Side-chain substitutions in a nanobody against an anti-sigma factor antagonist

The target was an anti-sigma factor antagonist from Chloracidobacterium, possibly a single domain of the protein.

Target sequence: MTITERTKDGIAILELQGSILLGNGDTLLREHVSRLLAQGSRGVVFNLAGVPYVDSSGLGEIVRAMTSIKRAGGRLKLASPSRRLVDILNITKLSSILETYDTEEAAVASFQAAS

Starting nanobody, numbered sequentially along the chain: DVQLQASGGGSVQAGGSLRLSCVASQNIGTFLVLGWYRQVPGSQRERVALIISDLPIYAGSVEGRFTISRDNAKNSIYLQMNNLKPEDSAVYYCRALSSGSYWGQGTQVTVSS

Co-folded model of the target and the binder:
């Protein structure tokens, strides 16, 4: 439904809220990611604390964002994903390319460890 | 329950091609994730290629050489494998994930030098 954009320590943060992945939110997410990349952002965090459920359309949009960011030389990380999403990423073996963290702070800090 | 039947494996020389097929007993349009995994003895199954919604995702080692596709009318998913290398030798398993996770029986691919 809504996306709030923030910056912390040079990392772009998209805070996703509500049913963005079920309704009109998939175009909105693509637009935010495209703009961040055009502005030169390469470290991106999706804060999913406000997203209790992800269907196949929503999972597809997260993976599309990851692909777009990786192609531009960046990295997408997920913060505070639902247990269901974590299970899906582990079961599918996507966790190696879509890293998850319990908190936004941990996800942001992880970019410093990768330098 | 969903039944998956994998086929199309075989032996080829390096540089050759194979096309794997996987037929589902139910409509594949309802699955969250469809894809192919492979396993070498003594290792875990590794992700080769997935379709999530309409977006294909490939492991780096096969990108540009393999193409995953699906045909909803035939309840089938496919893996076109080109420019095969000996390192691609494995048992290939198709998978469908929804509320449950379903695996095919596997099909052996052997690539000789």
């Amino acid at each position: 439904m809504t996306i709030t954009e923030r910056t912390k320590d040079g990392i772009a943060i998209l805070e996703l809220q509500g049913s963005i992945l079920l309704g009109n939110g998939d175009t909105l997410l693509r637009e935010h990611v495209s703009r961040l990349l055009a502005q030169g952002s390469r470290g991106v965090v999706f804060n999913l604390a406000g997203v209790p459920y992800v269907d196949s359309s929503g999972l597809g949009e997260i993976v599309r964002a990851m692909t777009s960011i990786k192609r531009a030389g960046g990295r997408l990380k997920l913060a505070s994903p639902s247990r269901r999403l974590v299970d899906i990423l582990n079961i599918t073996k996507l966790s190696s390319i879509l890293e998850t963290y319990d908190t936004e702070e941990a996800a942001v800090a992880s970019f410093q460890a990768a330098s | 329950d969903v039944q998956l039947q994998a086929s199309g494996g075989g032996s080829v020389q390096a540089g050759g091609s194979l096309r794997l097929s996987c037929v589902a007993s139910q409509n594949i349009g309802t699955f969250l994730v469809l894809g192919w995994y492979r396993q070498v003895p003594g290792s875990q199954r590794e992700r080769v290629a997935l379709i999530i919604s309409d977006l294909p995702i490939y492991a780096g080692s096969v990108e540009g050489r393999f193409t995953i596709s699906r045909d909803n009318a035939k309840n089938s998913i496919y893996l076109q494998m080109n420019n095969l290398k000996p390192e691609d030798s494995a048992v290939y398993y198709c998978r469908a994930l929804s509320s449950g996770s379903y695996w095919g029986q596997g099909t052996q691919v052997t690539v000789s030098s």

Every structure and outcome described here was computed, and none rests on a binding measurement.

The first variant placed tyrosine at both Val33, in the binder's CDR1, and Leu50, in CDR2. The original residues lay against target Thr92 and Leu94, respectively. In silico, the variant underperformed the starting design by a wide margin. No reliable complex emerged, perhaps because the rings were too bulky for sites that had held aliphatic side chains.

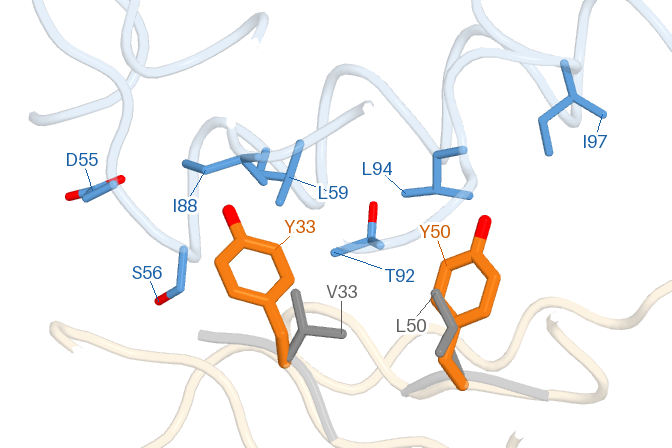
Tyrosines at binder positions 33 and 50, overlaid on the earlier pose near target Thr92 and Leu94, with old side chains gray, new ones orange and target residues blue. These views use one predicted model apiece and draw its polar contacts as dashes; the text counts only contacts that most of the models share.

The second variant had arginine in place of Gly29, which made no lasting target contact, and leucine in place of Ile57, a CDR2 residue resting on target Val63. Predicted binding was essentially unchanged, and neither was kept. Arg29 also stayed clear of the target, while Leu57 touched target Val63 and Ile97. Exchanging one hydrophobic isomer for another evidently made little difference here.

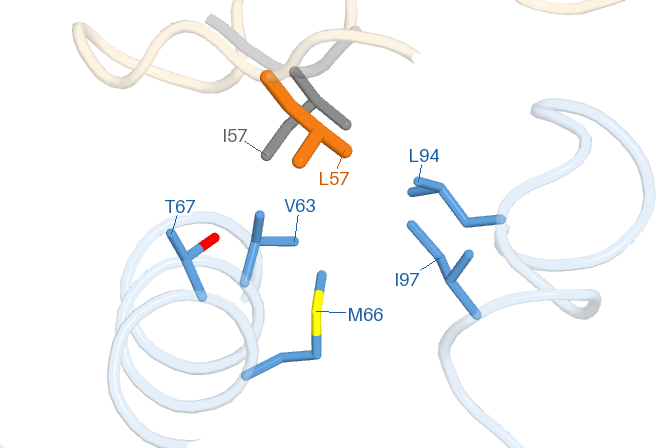
Leucine in place of binder Ile57, with target Val63 and Ile97.

Histidine was next put in place of Val33, beside target Thr92, and tyrosine in place of Ile52, the CDR2 residue contacting target Leu59. The pair was predicted to impair binding severely. The model found no dependable binding arrangement. Either rigid, partly polar ring may have fitted poorly against the target's helices.

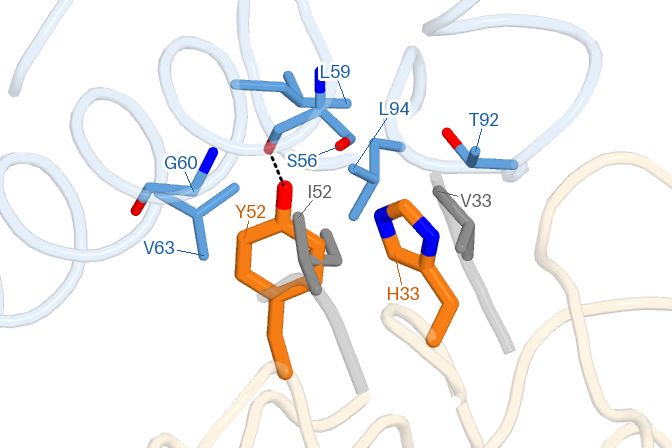
Histidine at binder position 33 and tyrosine at 52, with target Leu59 and Thr92.

Another variant carried threonine in place of Ser53, in CDR2, and aspartate in place of Ser98, in CDR3. These serines only grazed target Ser56 and Arg84, respectively. It underperformed the starting design in silico. Thr53 formed a hydrogen bond to the backbone of target Ser56, and Asp98 used its own backbone to bond to target Arg84, without a salt bridge. These gains did not explain the decline.

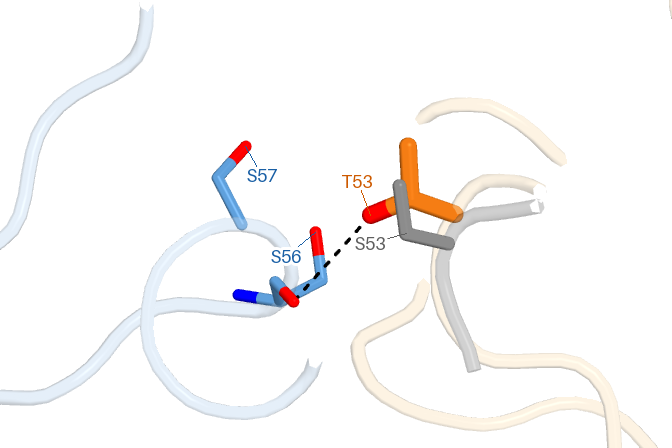
Threonine in place of binder Ser53, with target Ser56 and Ser57.

Serine in place of Leu50 was combined with tryptophan in place of Arg95. The leucine had covered target Leu94, and the CDR3 arginine had lain along target Ile91 and hydrogen-bonded to its backbone. A large impairment of binding was predicted, with no credible pose. Serine may have left a hydrophobic surface uncovered, or tryptophan may have crowded its site.

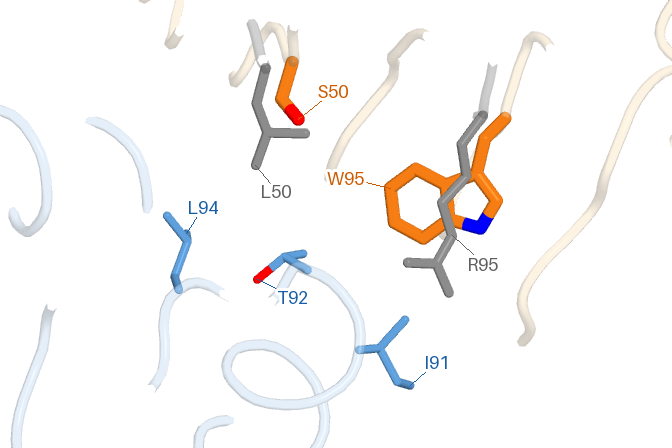
Serine at binder position 50 and tryptophan at 95, with target Ile91, Thr92 and Leu94.

Proline was then introduced in place of Leu32, a CDR1 residue touching target Ser56, Leu59 and Ile88, along with arginine in place of Leu50, the partner of target Leu94. This variant underperformed badly in silico, and its placement on the target was uncertain. Proline could have distorted the loop, while arginine would have brought a charge into a nonpolar contact.

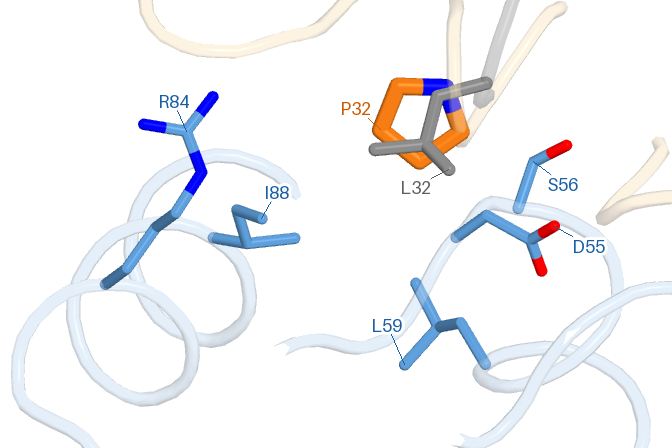
Proline in place of binder Leu32, with target Ser56, Leu59 and Ile88.

Leucine in place of Ile57, against target Val63, returned with glycine in place of Ser98, which brushed target Arg84. The variant performed on a par with the starting design in silico and was not retained. Leu57 preserved the contact with target Val63, and Gly98 had no persistent partner, suggesting that the serine had contributed little.

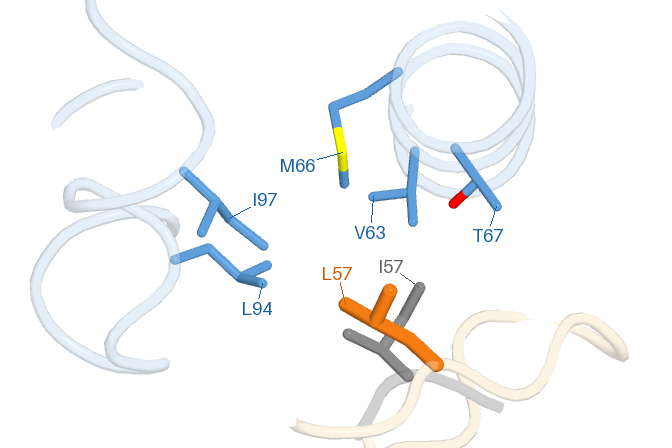
Leucine in place of binder Ile57, beside target Val63, Met66 and Thr67.

The following variant had asparagine in place of Leu55, which lay on target Val63 and Arg64 from CDR2, and arginine in place of Leu97, which met target Ile91 from CDR3. Binding was predicted to be greatly impaired. No convincing complex was obtained, plausibly because both substitutions put strongly polar groups against hydrocarbon surfaces.

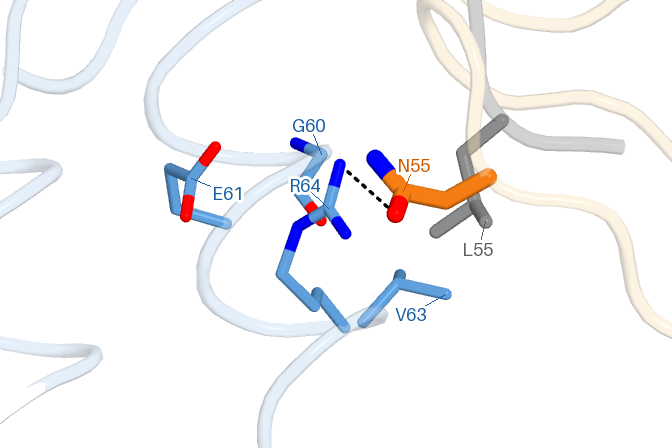
Asparagine in place of binder Leu55, with target Val63 and Arg64.

Glycine in place of Val33 and threonine in place of Ile57 altered the residues facing target Thr92 and Val63, respectively. In silico, the combination fell far short of the starting design. It had no well-defined pose. Both substitutions removed nonpolar bulk, and either could have left the interface underfilled.

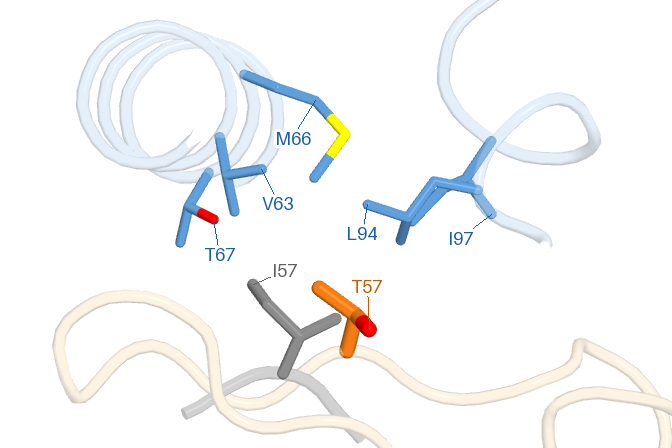
Threonine in place of binder Ile57, with target Val63, Leu94 and Ile97.

Methionine in place of Ile52, next to target Leu59, was paired with leucine in place of Ile57, next to target Val63. This variant outperformed the starting design in silico and became the running best. Met52 reached across target Leu59, Gly60 and Val63, while Leu57 stayed on Val63. Binder Leu32 and Ser53 gained backbone hydrogen bonds with target Ser56, and binder Leu55 shifted away from target Val63 and Arg64. Because Leu57 had appeared in two neutral variants, methionine was the likelier contributor, its flexible nonpolar chain perhaps following the helix surface more closely.

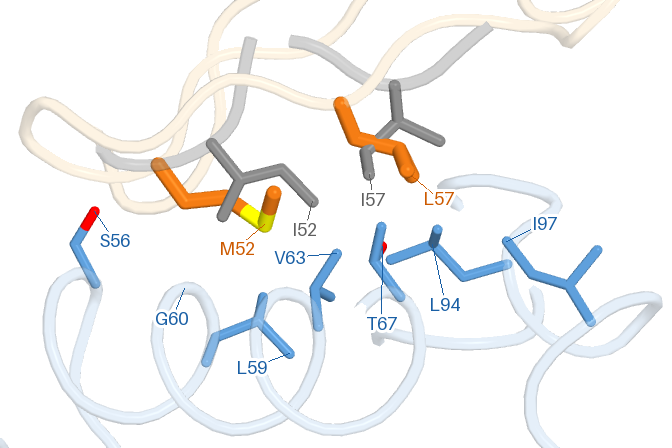
Methionine at binder position 52 and leucine at 57, with target Leu59, Gly60 and Val63.

On this background, tyrosine was put in place of Leu55, now against target Gly60 and Glu61, and valine in place of Leu97, against target Ile91. The substitutions were predicted to improve binding, and both were carried forward. Tyr55 spanned target Gly60, Val63 and Arg64, and Val97 contacted both Ile91 and Thr92 of the target. Binder framework residues Arg45 and Arg47 gained hydrogen bonds to target Lys93 and Ser96, respectively, although a few contacts elsewhere lapsed. Better coverage of both helical patches was a plausible cause, but neither substitution could be credited alone.

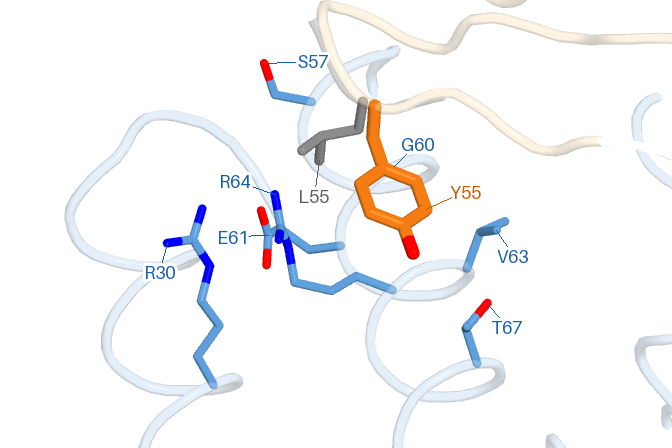
Tyrosine in place of binder Leu55, with target Gly60, Glu61, Val63 and Arg64.

Histidine in place of Met52 came next, with threonine in place of Ser53. The methionine had covered target Leu59 and Val63, and the serine had touched target Ser56 and hydrogen-bonded to target Ser57. The variant greatly underperformed the running best in silico. It could not be placed reliably. A polar ring probably suited the hydrophobic patch poorly, though Thr53 had also appeared in an earlier unfavorable variant.

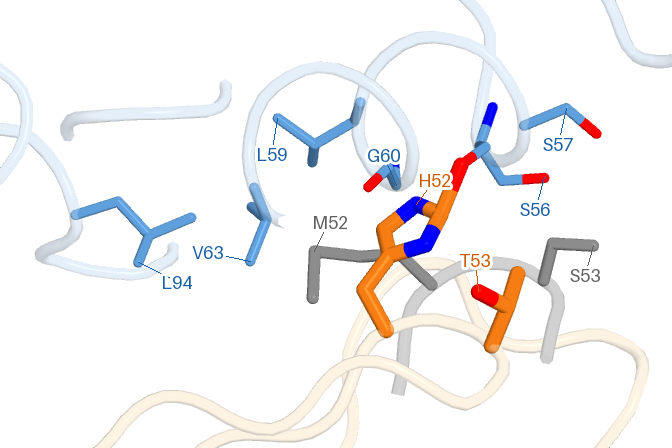
Histidine at binder position 52 and threonine at 53, with target Ser56, Ser57, Leu59 and Val63.

A further variant had threonine in place of Leu32, then touching target Asp55 and Ile88, and valine in place of Tyr55, which covered target Gly60, Val63 and Arg64. Improved binding was predicted, making this the new running best. Thr32 retained the contact with target Ile88 and added a hydrogen bond to target Arg84, while Val55 kept the tyrosine's partners. Threonine, with both a methyl and a hydroxyl, may have suited this boundary between nonpolar and charged surface, though its effect was not isolated. An aromatic ring at 55 appeared unnecessary.

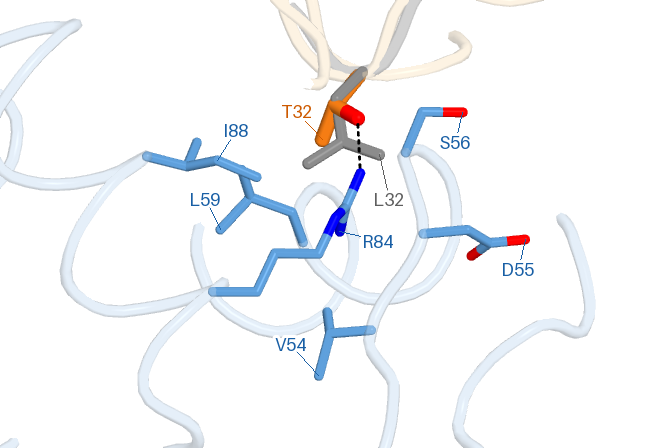
Threonine in place of binder Leu32, with target Asp55, Arg84 and Ile88.

Leucine in place of Val33, on target Thr92, and isoleucine in place of Val97, on target Ile91 and Thr92, each added one carbon. Together they were predicted to impair binding and were discarded. Leu33 still met target Thr92, but binder Ile97 only skimmed it and lost target Ile91. Binder Thr32 also left target Ile88, and binder Arg47 lost its bond to target Ser96. The extra bulk may have prevented close seating around this helix.

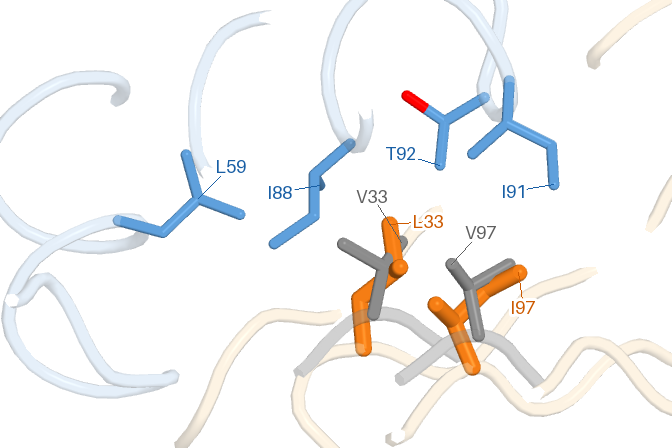
Leucine at binder position 33 and isoleucine at 97, with target Ile88, Ile91 and Thr92.

Proline was tried in place of Val33, the neighbor of target Thr92, with serine in place of Asp54, a CDR2 residue forming a salt bridge with target Arg64. The running best was not displaced, as the variant underperformed it in silico. Pro33 touched target Leu59, Ile88 and Thr92, but Ser54 had no stable contact, and binder Thr32 moved from target Arg84 and Ile88 to Ser56. The lost charge pair or the rearranged CDR1 could have outweighed the proline's broader reach.

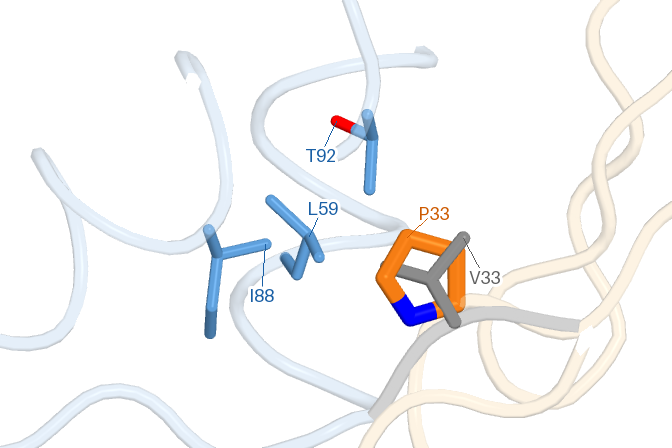
Proline in place of binder Val33, with target Leu59, Ile88 and Thr92.

Methionine in place of Phe31, a CDR1 residue in marginal contact with target Ser56, accompanied leucine in place of Arg95, which lay against target Ile91 and bonded to its backbone. No appreciable change in binding was predicted, and the running best stood. Met31 remained marginal, and Leu95 only brushed target Thr92. Binder Thr32 lost target Arg84 and Ile88, while binder Ser98 gained a backbone hydrogen bond to that arginine. The contacts did not account for the neutral result, which suggested that neither the Arg95 nor the Thr32 hydrogen bond was indispensable.

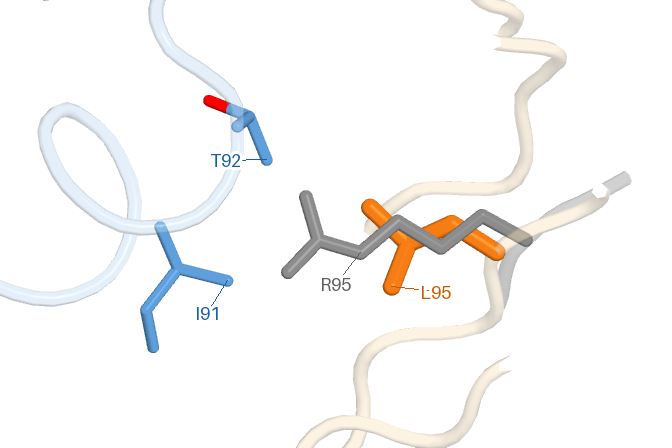
Leucine in place of binder Arg95, with target Ile91 and Thr92.

Aspartate in place of Leu50 and glutamine in place of Met52 changed the residues covering target Leu94, Leu59 and Val63. The variant was predicted to impair binding sharply. No trustworthy pose remained, probably because burying a carboxylate or an amide against these hydrophobic residues was costly.

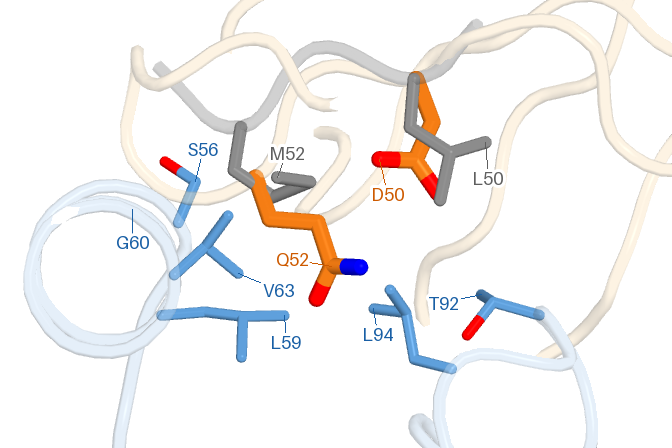
Aspartate at binder position 50 and glutamine at 52, overlaid on the earlier pose near target Leu59, Val63 and Leu94.

The best design overall carried threonine in place of Leu32, methionine in place of Ile52, valine in place of Leu55, leucine in place of Ile57 and valine in place of Leu97. It far outperformed the starting design in silico, and its interface was predicted with confidence.

Final sequence: DVQLQASGGGSVQAGGSLRLSCVASQNIGTFTVLGWYRQVPGSQRERVALIMSDVPLYAGSVEGRFTISRDNAKNSIYLQMNNLKPEDSAVYYCRAVSSGSYWGQGTQVTVSS

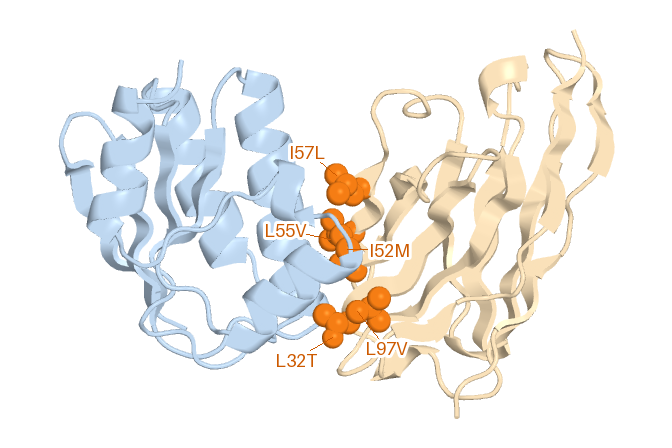
The final complex, with the target pale blue, the binder pale orange and side chains differing from the start as orange spheres.

Taken together, the predictions favored nonpolar, non-aromatic binder side chains at the center of the interface: Leu50 on target Leu94, Met52 on Leu59 and Val63, and Leu57 on Val63 and Ile97. Position 55 accommodated valine or tyrosine over target Gly60, Val63 and Arg64, and compact valines at 33 and 97 suited target Thr92 and Ile91. Around this core, the favored design paired binder Thr32 with target Arg84, Asp54 with Arg64 and Glu63 with Arg71, while binder Tyr37, Arg47 and Arg95 bonded to the target backbone from Ile91 to Lys93.

The predictions disfavored every variant that replaced Leu50 or Val33, put a ring or amide at 52, or carried threonine at 53, as well as those with polar residues at 55, 57 or 97 that stripped away nonpolar surface. Since all substitutions were made in pairs, these preferences were inferred rather than isolated. Overall, the modelled target favored closely fitted hydrophobic side chains in the core, with charges and hydrogen bonds kept to its margins.